Side-chain replacements in a minibinder against a Segatella copri leucine-rich repeat protein

Target, a leucine-rich repeat domain-containing protein or one domain of it: MKKKLLIIALCSIATHLFAYDFETNGIFYNIKSSKDLTAEVTNSSEVSYEGDIVIPDEVSFNGKTLKVVAIGIKSFLNSEKLTSVTFGKNVESIEDQAFCNCINLKDINIPHNVKTLGSNSFYGCNALTRITIPKSLTKIDYSAFADCANLSEIQFEDGLKIIGENMFEGCNSLTQIVIPNSVESIENYAFRFCEKLEKLIIEDGDTELCIGGFQPWSGTNVTDLYLGRNIGHLPGFYMQTFWVMTTPIQYTIGEKVTEMSWLACKNVETIVLKSIVPPACNSFSDSQYAKIKLYIPVGTKEAYMKAEPWKNFWNLTEGTPTGITHTIVDNDKIESIYSTNGCKVEKYVRGVNIVKMKSGKVYKIRK

Starting binder: SSSESEMYEEILDIAIEMEKEVIKVSREHYKEMKKYGGFGNPEMYEKFNKKFEKIFESAQKKIEEVRRKARQ

Computed backbone of the complex, before any changes:
Amino acid sequence: MKKKLLIIALCSIATHLFAYDFETNGIFYNIKSSKDLTAEVTNSSEVSYEGDIVIPDEVSFNGKTLKVVAIGIKSFLNSEKLTSVTFGKNVESIEDQAFCNCINLKDINIPHNVKTLGSNSFYGCNALTRITIPKSLTKIDYSAFADCANLSEIQFEDGLKIIGENMFEGCNSLTQIVIPNSVESIENYAFRFCEKLEKLIIEDGDTELCIGGFQPWSGTNVTDLYLGRNIGHLPGFYMQTFWVMTTPIQYTIGEKVTEMSWLACKNVETIVLKSIVPPACNSFSDSQYAKIKLYIPVGTKEAYMKAEPWKNFWNLTEGTPTGITHTIVDNDKIESIYSTNGCKVEKYVRGVNIVKMKSGKVYKIRK
Amino acid sequence: SSSESEMYEEILDIAIEMEKEVIKVSREHYKEMKKYGGFGNPEMYEKFNKKFEKIFESAQKKIEEVRRKARQ
Repeated sequence: MKKKLLIIALCSIATHLFAYDFETNGIFYNIKSSKDLTAEVTNSSEVSYEGDIVIPDEVSFNGKTLKVVAIGIKSFLNSEKLTSVTFGKNVESIEDQAFCNCINLKDINIPHNVKTLGSNSFYGCNALTRITIPKSLTKIDYSAFADCANLSEIQFEDGLKIIGENMFEGCNSLTQIVIPNSVESIENYAFRFCEKLEKLIIEDGDTELCIGGFQPWSGTNVTDLYLGRNIGHLPGFYMQTFWVMTTPIQYTIGEKVTEMSWLACKNVETIVLKSIVPPACNSFSDSQYAKIKLYIPVGTKEAYMKAEPWKNFWNLTEGTPTGITHTIVDNDKIESIYSTNGCKVEKYVRGVNIVKMKSGKVYKIRK
Repeated sequence: SSSESEMYEEILDIAIEMEKEVIKVSREHYKEMKKYGGFGNPEMYEKFNKKFEKIFESAQKKIEEVRRKARQ
């Protein structure tokens, strides 16, 4: 029993040991193509990378000049003392687990020529606080930035087409994300368990955004959703008529959205519509028609009062909501109203009003 | 109409129940990955994707039944 288990463990260890072809200046390489004169970065099982590493554009070996085109599989795996990496200009791929558990890797600039990110390539990079995702990416494998616990800022470059599967799963410092209108798909689980994610902005755009059949934002706490594009279907999505997000309190629907079939959340208190033409939409519940505050563009009330389902809402207002308030309590009475210059007024004035309730609650209301 | 609003409410309840099941299975998946240092593999993703497919299939059948009853 123990001898077989030891043999299996030794085979597993040997499978993880990469033979390197050569080393120069503290970096280990494999020859990737002898025909094209290319090399990839790899590791040595006996030496961990640490500190600041500069990946050259090219390396010399046995009289040949080789382009460094990839960060190979597991190259920096568990390099806990690695603090920064500067990439050479020829890097086109970052392979599986290349920077997995680089817990002190702080600043990284993924080169504009990188086309692929491998599985878990930056998994558990706990010192990473911000990242720019280059538009050159065409393939993003599982969990590329999963469990980057301190990642709080993501810049998706305009032109990026895909947000990959599990890409940011468990990124528990993200509070807001902006999806550029170039993005064509958000894959399964992309933001799963981003538990501090409160605001999701999907930029205005003329093309559909396709989402994975396995909810990209399961386990988030998004309260504010801005939807600027129509939602399309990916193959294999069984709930094709619903994009379910159970947490939002406010939906804002951009002017380019012409149809929706996904407003299924019980917690929604406010819907803001920006289109002058009422978008097509599924019905709501009777309770939602009675309670939801619906805001529409100034001058569009006649059109919206003729259009299903919007005509059924009891609380339709032209304009936009102001401040952070969601409701005035039905049984609570207004004590006082103030203008923005601090003057007490007897009734609402045009613009922002500060409303104090007898309960002590304070609301900011735009009229 | 009232029957459309009732249908939507039932479908909404089914979607919420489905989401709770999805979160439960997702936590199982996450725990399994943590056992192996956070590394996932194709076989593990296929295992859990199959569990999610069953959840969605069950919800789809319930939604289809609700829609059928609303047409009566």

The 72-residue binder has two helices joined by a loop. Residues numbered up to 72 are the binder's, and all higher numbers are the target's. Helix 1 runs from the target's Ser283–Asp286 stretch past Lys266 to Arg192, Phe193 and Asp147. The loop lies by Asn120, and helix 2 faces Tyr142, Tyr189, Phe214 and Tyr238. All structures and outcomes here come from computation rather than measurement.

Step 1. S5A, R27E, N49D and F52L are made together. In helix 1, Ser5 hydrogen-bonds to Asp286 and the Phe284 backbone, while Arg27 touches Phe193 and pairs with Glu195. In helix 2, Asn49 hydrogen-bonds to Tyr189, and Phe52 rests against Tyr189 and Phe214. Predicted target engagement is greatly reduced relative to the starting design, which stays the running best. No reliable bound arrangement emerges. Charge repulsion at Glu195 and lost aromatic packing are plausible causes, but no replacement is isolated.

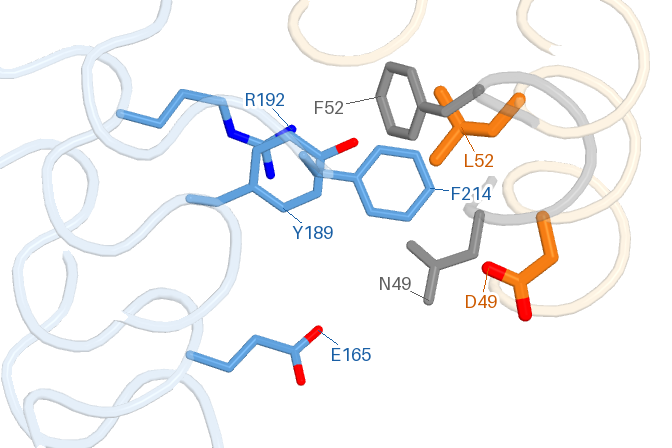
F52L and N49D near Glu165, Tyr189, Arg192 and Phe214, with old side chains gray, new ones orange and target residues blue. In every panel, a dashed line is a polar contact in that particular model; some don't hold up in repeat predictions, and the text doesn't count them.

Step 2. E53L replaces a helix 2 glutamate that grazes Phe214 and Tyr238. The variant keeps its predicted affinity and is set aside. Leucine finds no lasting contact, suggesting that this position contributes little.

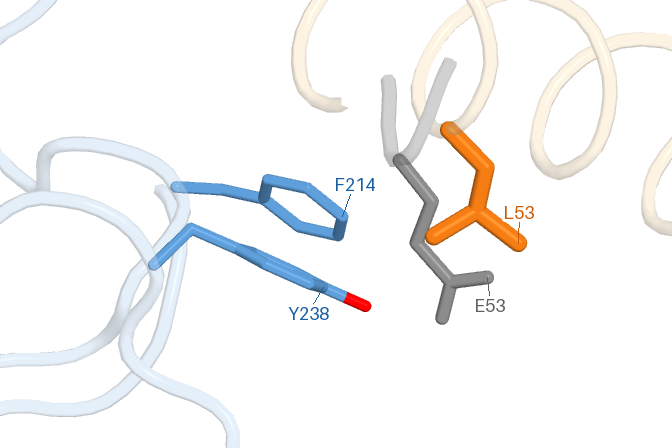
E53L with Phe214 and Tyr238.

Step 3. I11V shortens a helix 1 side chain lying against Phe242. Against the running best, it likely ties on binding and is not retained. Valine loses that contact, and the His29–Arg192 hydrogen bond also disappears, so neither seems essential.

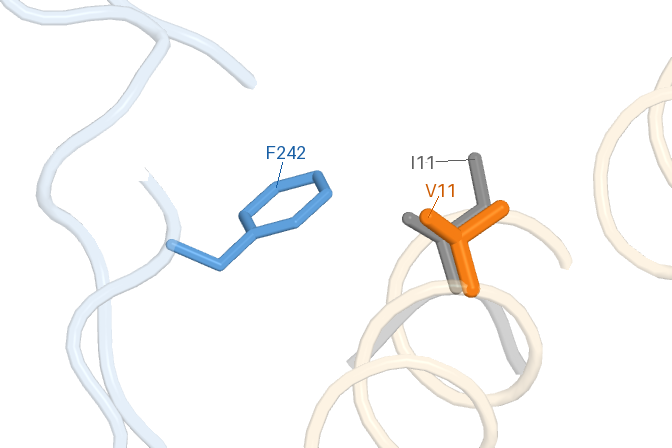
I11V with Phe242.

Step 4. G40N adds a side chain in the loop, where glycine only brushes Asn120. The replacement raises predicted affinity and gives a new running best. Asn40 lies against Tyr142, and its backbone hydrogen-bonds to Asn120 and Tyr142. Elsewhere, Tyr8 gains a hydrogen bond to Gln288, and Tyr45 one to Glu165. A better-seated loop may explain the gain.

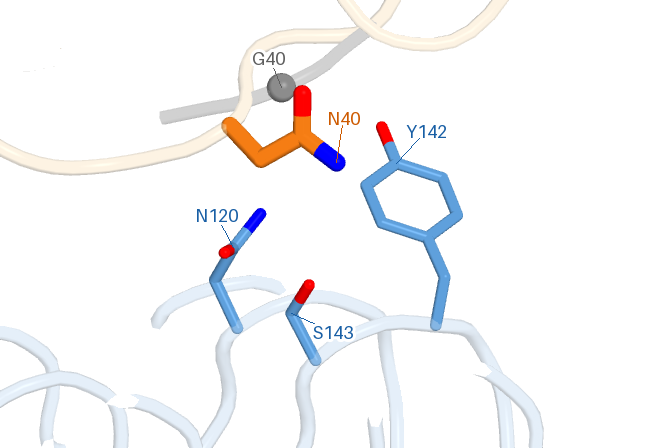
G40N with Asn120, Tyr142 and Ser143.

Step 5. E4T, L12I, D13T and Y30K all alter helix 1. Glu4 hydrogen-bonds to Ser283, Leu12 skims Ala264–Lys266, Asp13 has no stable partner, and Tyr30 touches and hydrogen-bonds to Asp147. Modelled engagement is comparable to the running best, which stands. Lys30 forms a salt bridge with Asp147 and touches Phe193, and Ile12 meets Ala264. Neither threonine engages, and Ser5 and Tyr8 lose contacts around Phe284, so gains and losses may cancel.

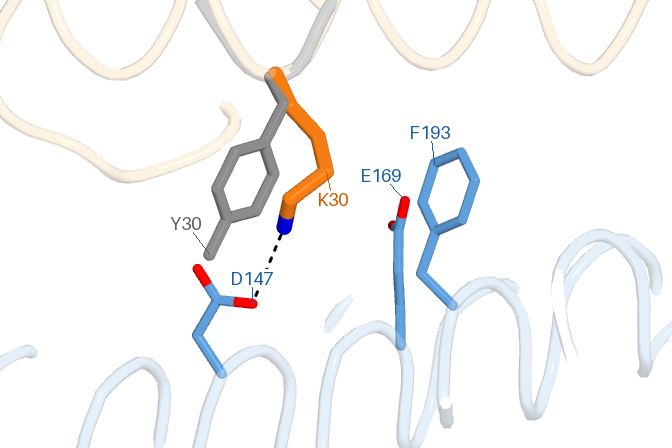
Y30K with Asp147, Glu169 and Phe193.

Step 6. E9T replaces a helix 1 glutamate resting on Ser285. The variant is expected to keep its affinity and is not adopted. Threonine makes no persistent contact, and Tyr8 loses Ser285 and Gln288, apparently at little cost.

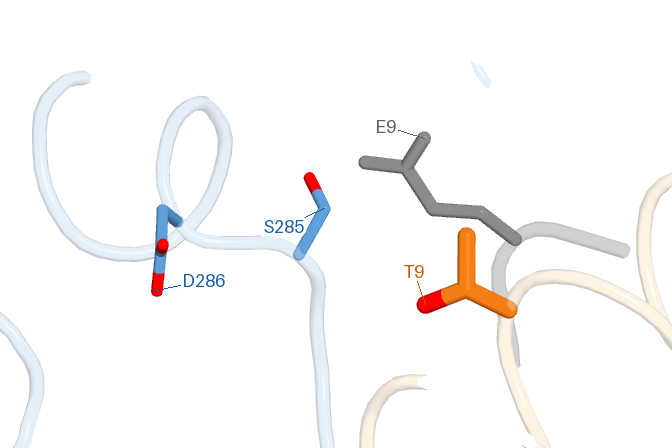
E9T with Ser285 and Asp286.

Step 7. Y45A removes a helix 2 ring that contacts Tyr142 and hydrogen-bonds to Glu165. It likely wins on binding and becomes the running best. Alanine has no stable partner, and the Asn40 backbone loses its bond to Tyr142. The contacts do not explain the improvement.

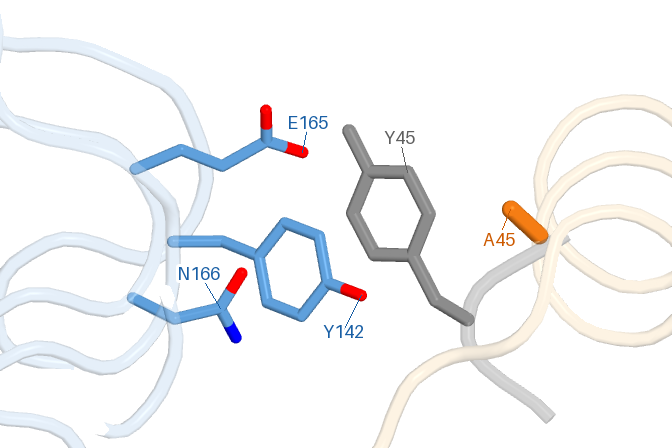
Y45A with Tyr142, Glu165 and Asn166.

Step 8. L12S and S26E change helix 1, where Leu12 meets Ala264, and Ser26 hydrogen-bonds to Arg192 and touches Phe193. The pair leaves predicted affinity about unchanged and is dropped. Glu26 hydrogen-bonds to Tyr189 and Ser218, but Ser12 only grazes the target and Phe52 loses Tyr189. The new polar bonds may merely offset lost packing.

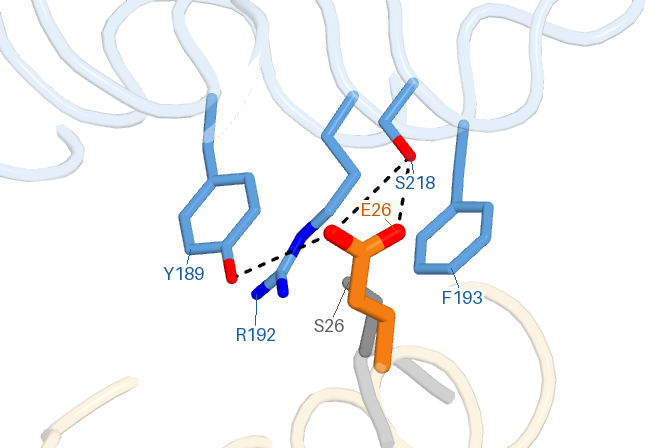
S26E with Tyr189, Arg192, Phe193 and Ser218.

Step 9. Y8I and F56Y alter one aromatic residue in each helix. Tyr8 covers Trp262 and Ser283–Ser285 and hydrogen-bonds to the Leu263 backbone; Phe56 contacts Gly213, Phe214 and Met239. Computed engagement improves, and both are carried forward. Ile8 retains Ser283–Ser285, and Tyr56 meets Phe214 and Phe237. Ser5 trades its hydrogen bonds for packing against Asp286, while Glu9 gains bonds to Lys266 and Ser285. The smaller isoleucine may let helix 1 settle, though either replacement could be responsible.

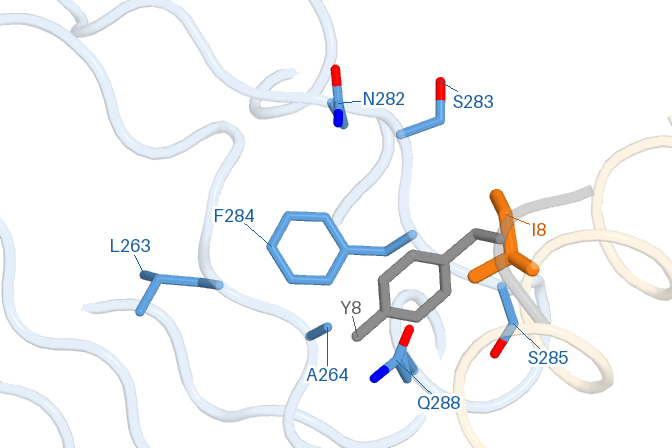
Y8I with Leu263, Ala264, Ser283, Phe284 and Ser285.

Step 10. I8N, L12V and I23E in helix 1 accompany F39E in the loop. Ile8 lies on Ser283–Ser285, Leu12 on Ala264–Lys266, Ile23 on Gly219, and Phe39 on Gln97, Asn120 and Tyr142. The variant loses much of its predicted affinity and is discarded. Asn8 and Glu39 hydrogen-bond to Ser283 and Gln97 respectively, Val12 keeps Ala264 and Lys266, and Glu23 scarcely reaches the target. Glu9 loses its bonds to Lys266 and Ser285. Giving up several hydrophobic contacts at once probably costs more than the polar bonds return.

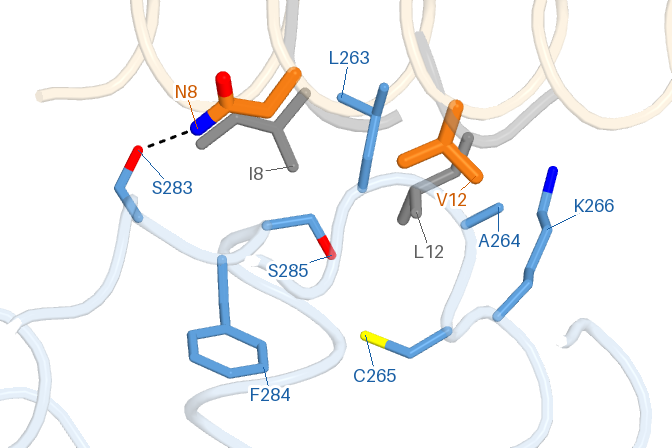
I8N and L12V with Leu263–Lys266 and Ser283–Ser285.

Step 11. I16E introduces an acid where helix 1 touches Lys266. It likely ties on binding, leaving the running best in place. Glu16 touches Thr246 and forms a salt bridge with Lys266, but Glu9 loses its own, so one ion pair may simply substitute for another.

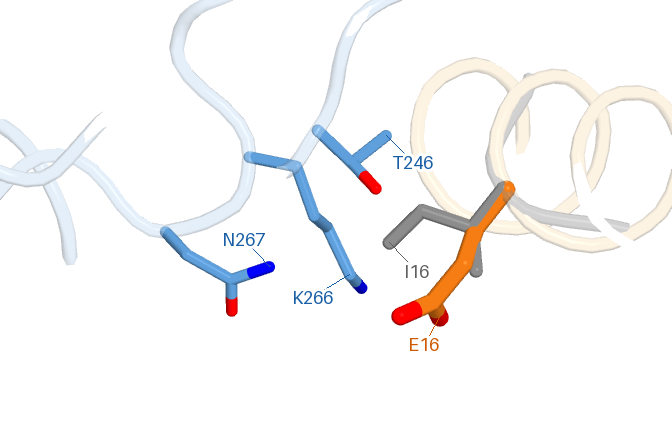
I16E with Thr246, Lys266 and Asn267.

Step 12. I23V trims the helix 1 residue over Gly219. Predicted affinity holds steady, and the replacement is not kept. Valine only skims Phe193, Ser218 and Gly219, suggesting that close packing here is optional.

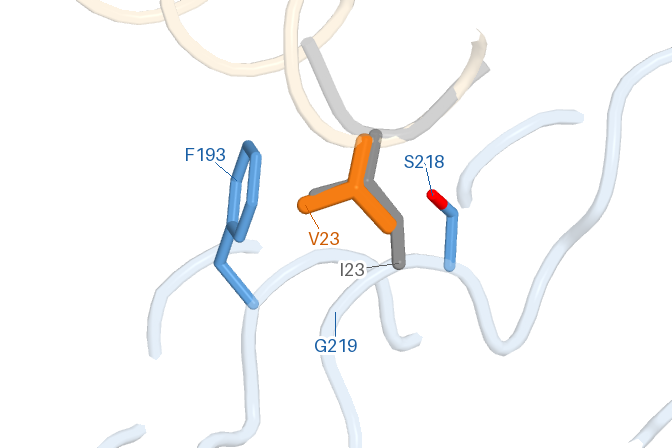
I23V with Phe193, Ser218 and Gly219.

Step 13. E9H replaces the helix 1 glutamate that now pairs with Lys266 and hydrogen-bonds to Ser285. Predicted engagement is sharply reduced, and the running best stands. Histidine holds no contact, and the Asp13–Lys266 salt bridge also breaks. Since threonine was tolerated on an earlier design, the bulkier ring may be disturbing this region beyond simply removing a charge.

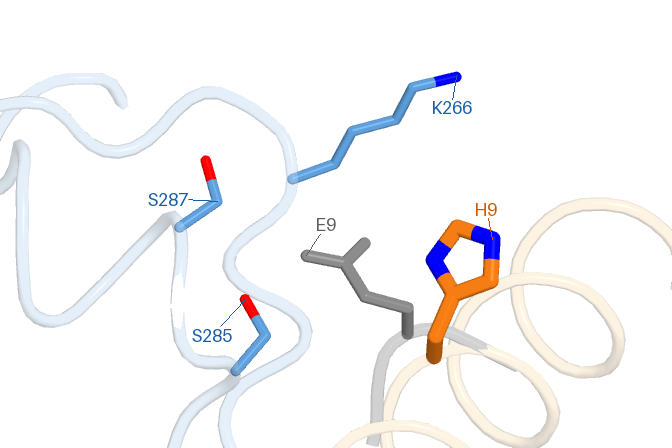
E9H with Lys266, Ser285 and Ser287.

Step 14. I16E, E19Q and S26G in helix 1 are combined with F39Q in the loop. Ile16 touches Lys266, Glu19 touches Thr246, Ser26 contacts Phe193 and hydrogen-bonds to Arg192, and Phe39 spans Gln97, Asn120 and Tyr142. The variant gains predicted affinity and becomes the running best. Glu16 takes over the Lys266 salt bridge from Glu9, Gln19 keeps Thr246, Gly26 makes only faint contact, and Gln39 keeps Tyr142. Because I16E alone tied, the gain probably involves the other replacements, but the contacts do not reveal how.

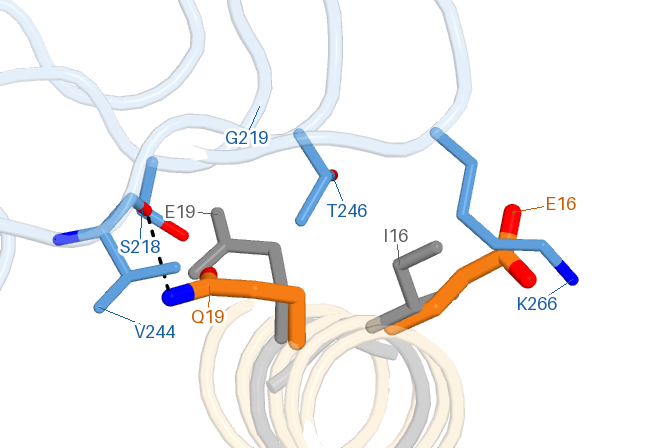
E19Q and I16E with Val244, Thr246 and Lys266.

Step 15. I23L shifts the branch point of the helix 1 side chain on Gly219. It likely ties with the running best and is passed over. Leucine meets Phe193 instead, apparently an equivalent nonpolar contact.

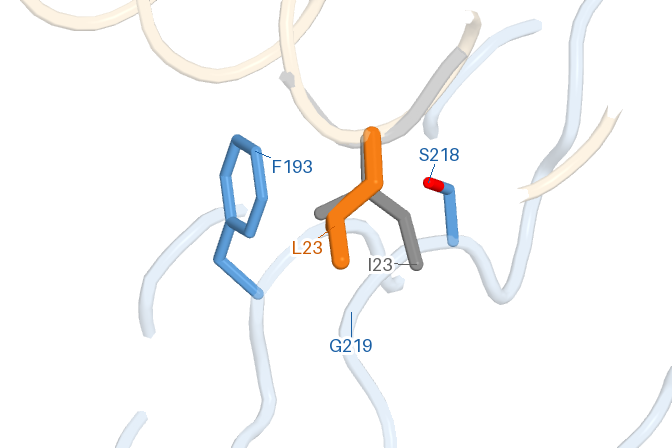
I23L with Phe193, Ser218 and Gly219.

Step 16. G37A changes a loop glycine whose backbone hydrogen-bonds to Asn120, and Q60E changes a helix 2 glutamine with no regular partner. Together they leave computed affinity about the same and are not retained. Ala37 preserves the bond and touches Tyr123, while Glu60 reaches Met239. These additions seem too peripheral to matter.

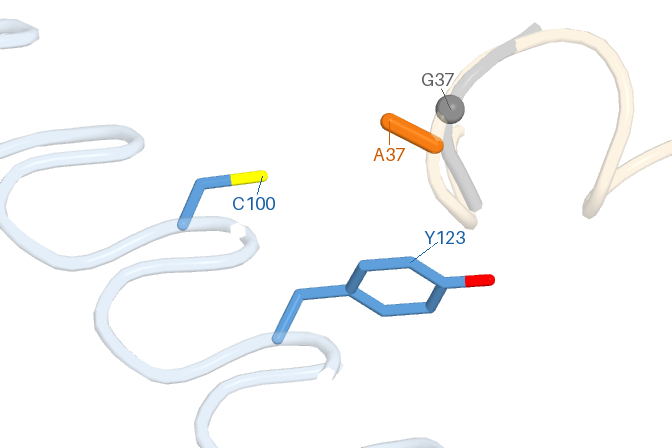
G37A with Cys100 and Tyr123.

Step 17. E53I replaces a helix 2 glutamate that now has no lasting contact. Predicted engagement is comparable to the running best, which is unchanged. Isoleucine reaches Phe214, yet, as with leucine, a hydrophobic residue here appears to offer no advantage.

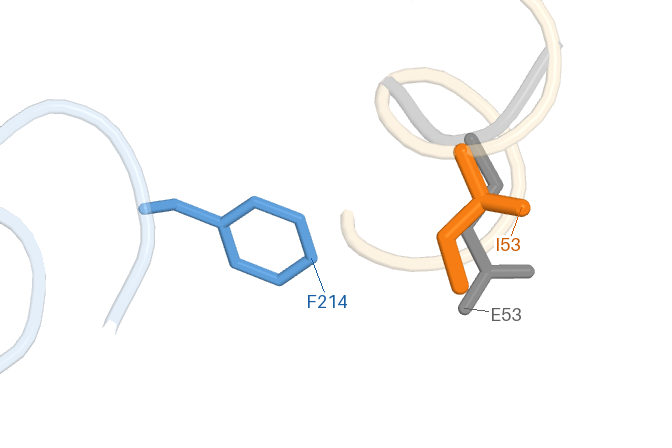
E53I with Phe214.

The overall best is the step 14 design, carrying Y8I, I16E, E19Q, S26G, F39Q, G40N, Y45A and F56Y. It is predicted to bind far better than the start, through a confidently modelled interface.

Final binder: SSSESEMIEEILDIAEEMQKEVIKVGREHYKEMKKYGGQNNPEMAEKFNKKFEKIYESAQKKIEEVRRKARQ

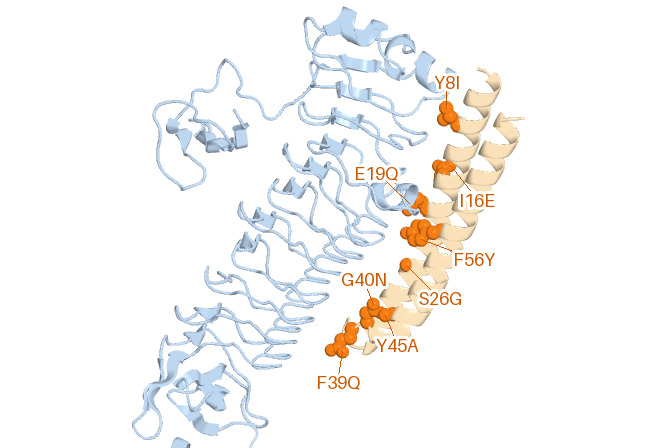
The whole final complex, with the target pale blue, the binder pale orange and side chains that differ from the start as orange spheres.

For this target, the predictions favor an interface carried mainly by helix 1. Hydrophobic Ile8 and Leu12 cover Ser283–Ser285 and Ala264, Glu9 hydrogen-bonds to Ser285, and acids at 13 and 16 pair with Lys266. Farther along, the binder's bases meet the target's acids, Arg27 with Glu195 and Lys34 with Asp147, while Tyr30 spans Asp147 and Phe193. The loop binds Asn120 through its backbone, and aromatic Phe52 covers Tyr189. Several of these residues were never varied alone, so their roles are inferred from structure.

The predictions also favor asparagine over glycine at 40 and alanine over tyrosine at 45, although neither is among the final contacts. Position 23 accepts isoleucine, valine or leucine, and added hydrophobicity at 53 brings no computed gain. The clearest single replacement to avoid is histidine at 9. Combined changes warn against making positions 8, 23 and 39 polar together, and against reversing the charge at 27 while altering 5, 49 and 52.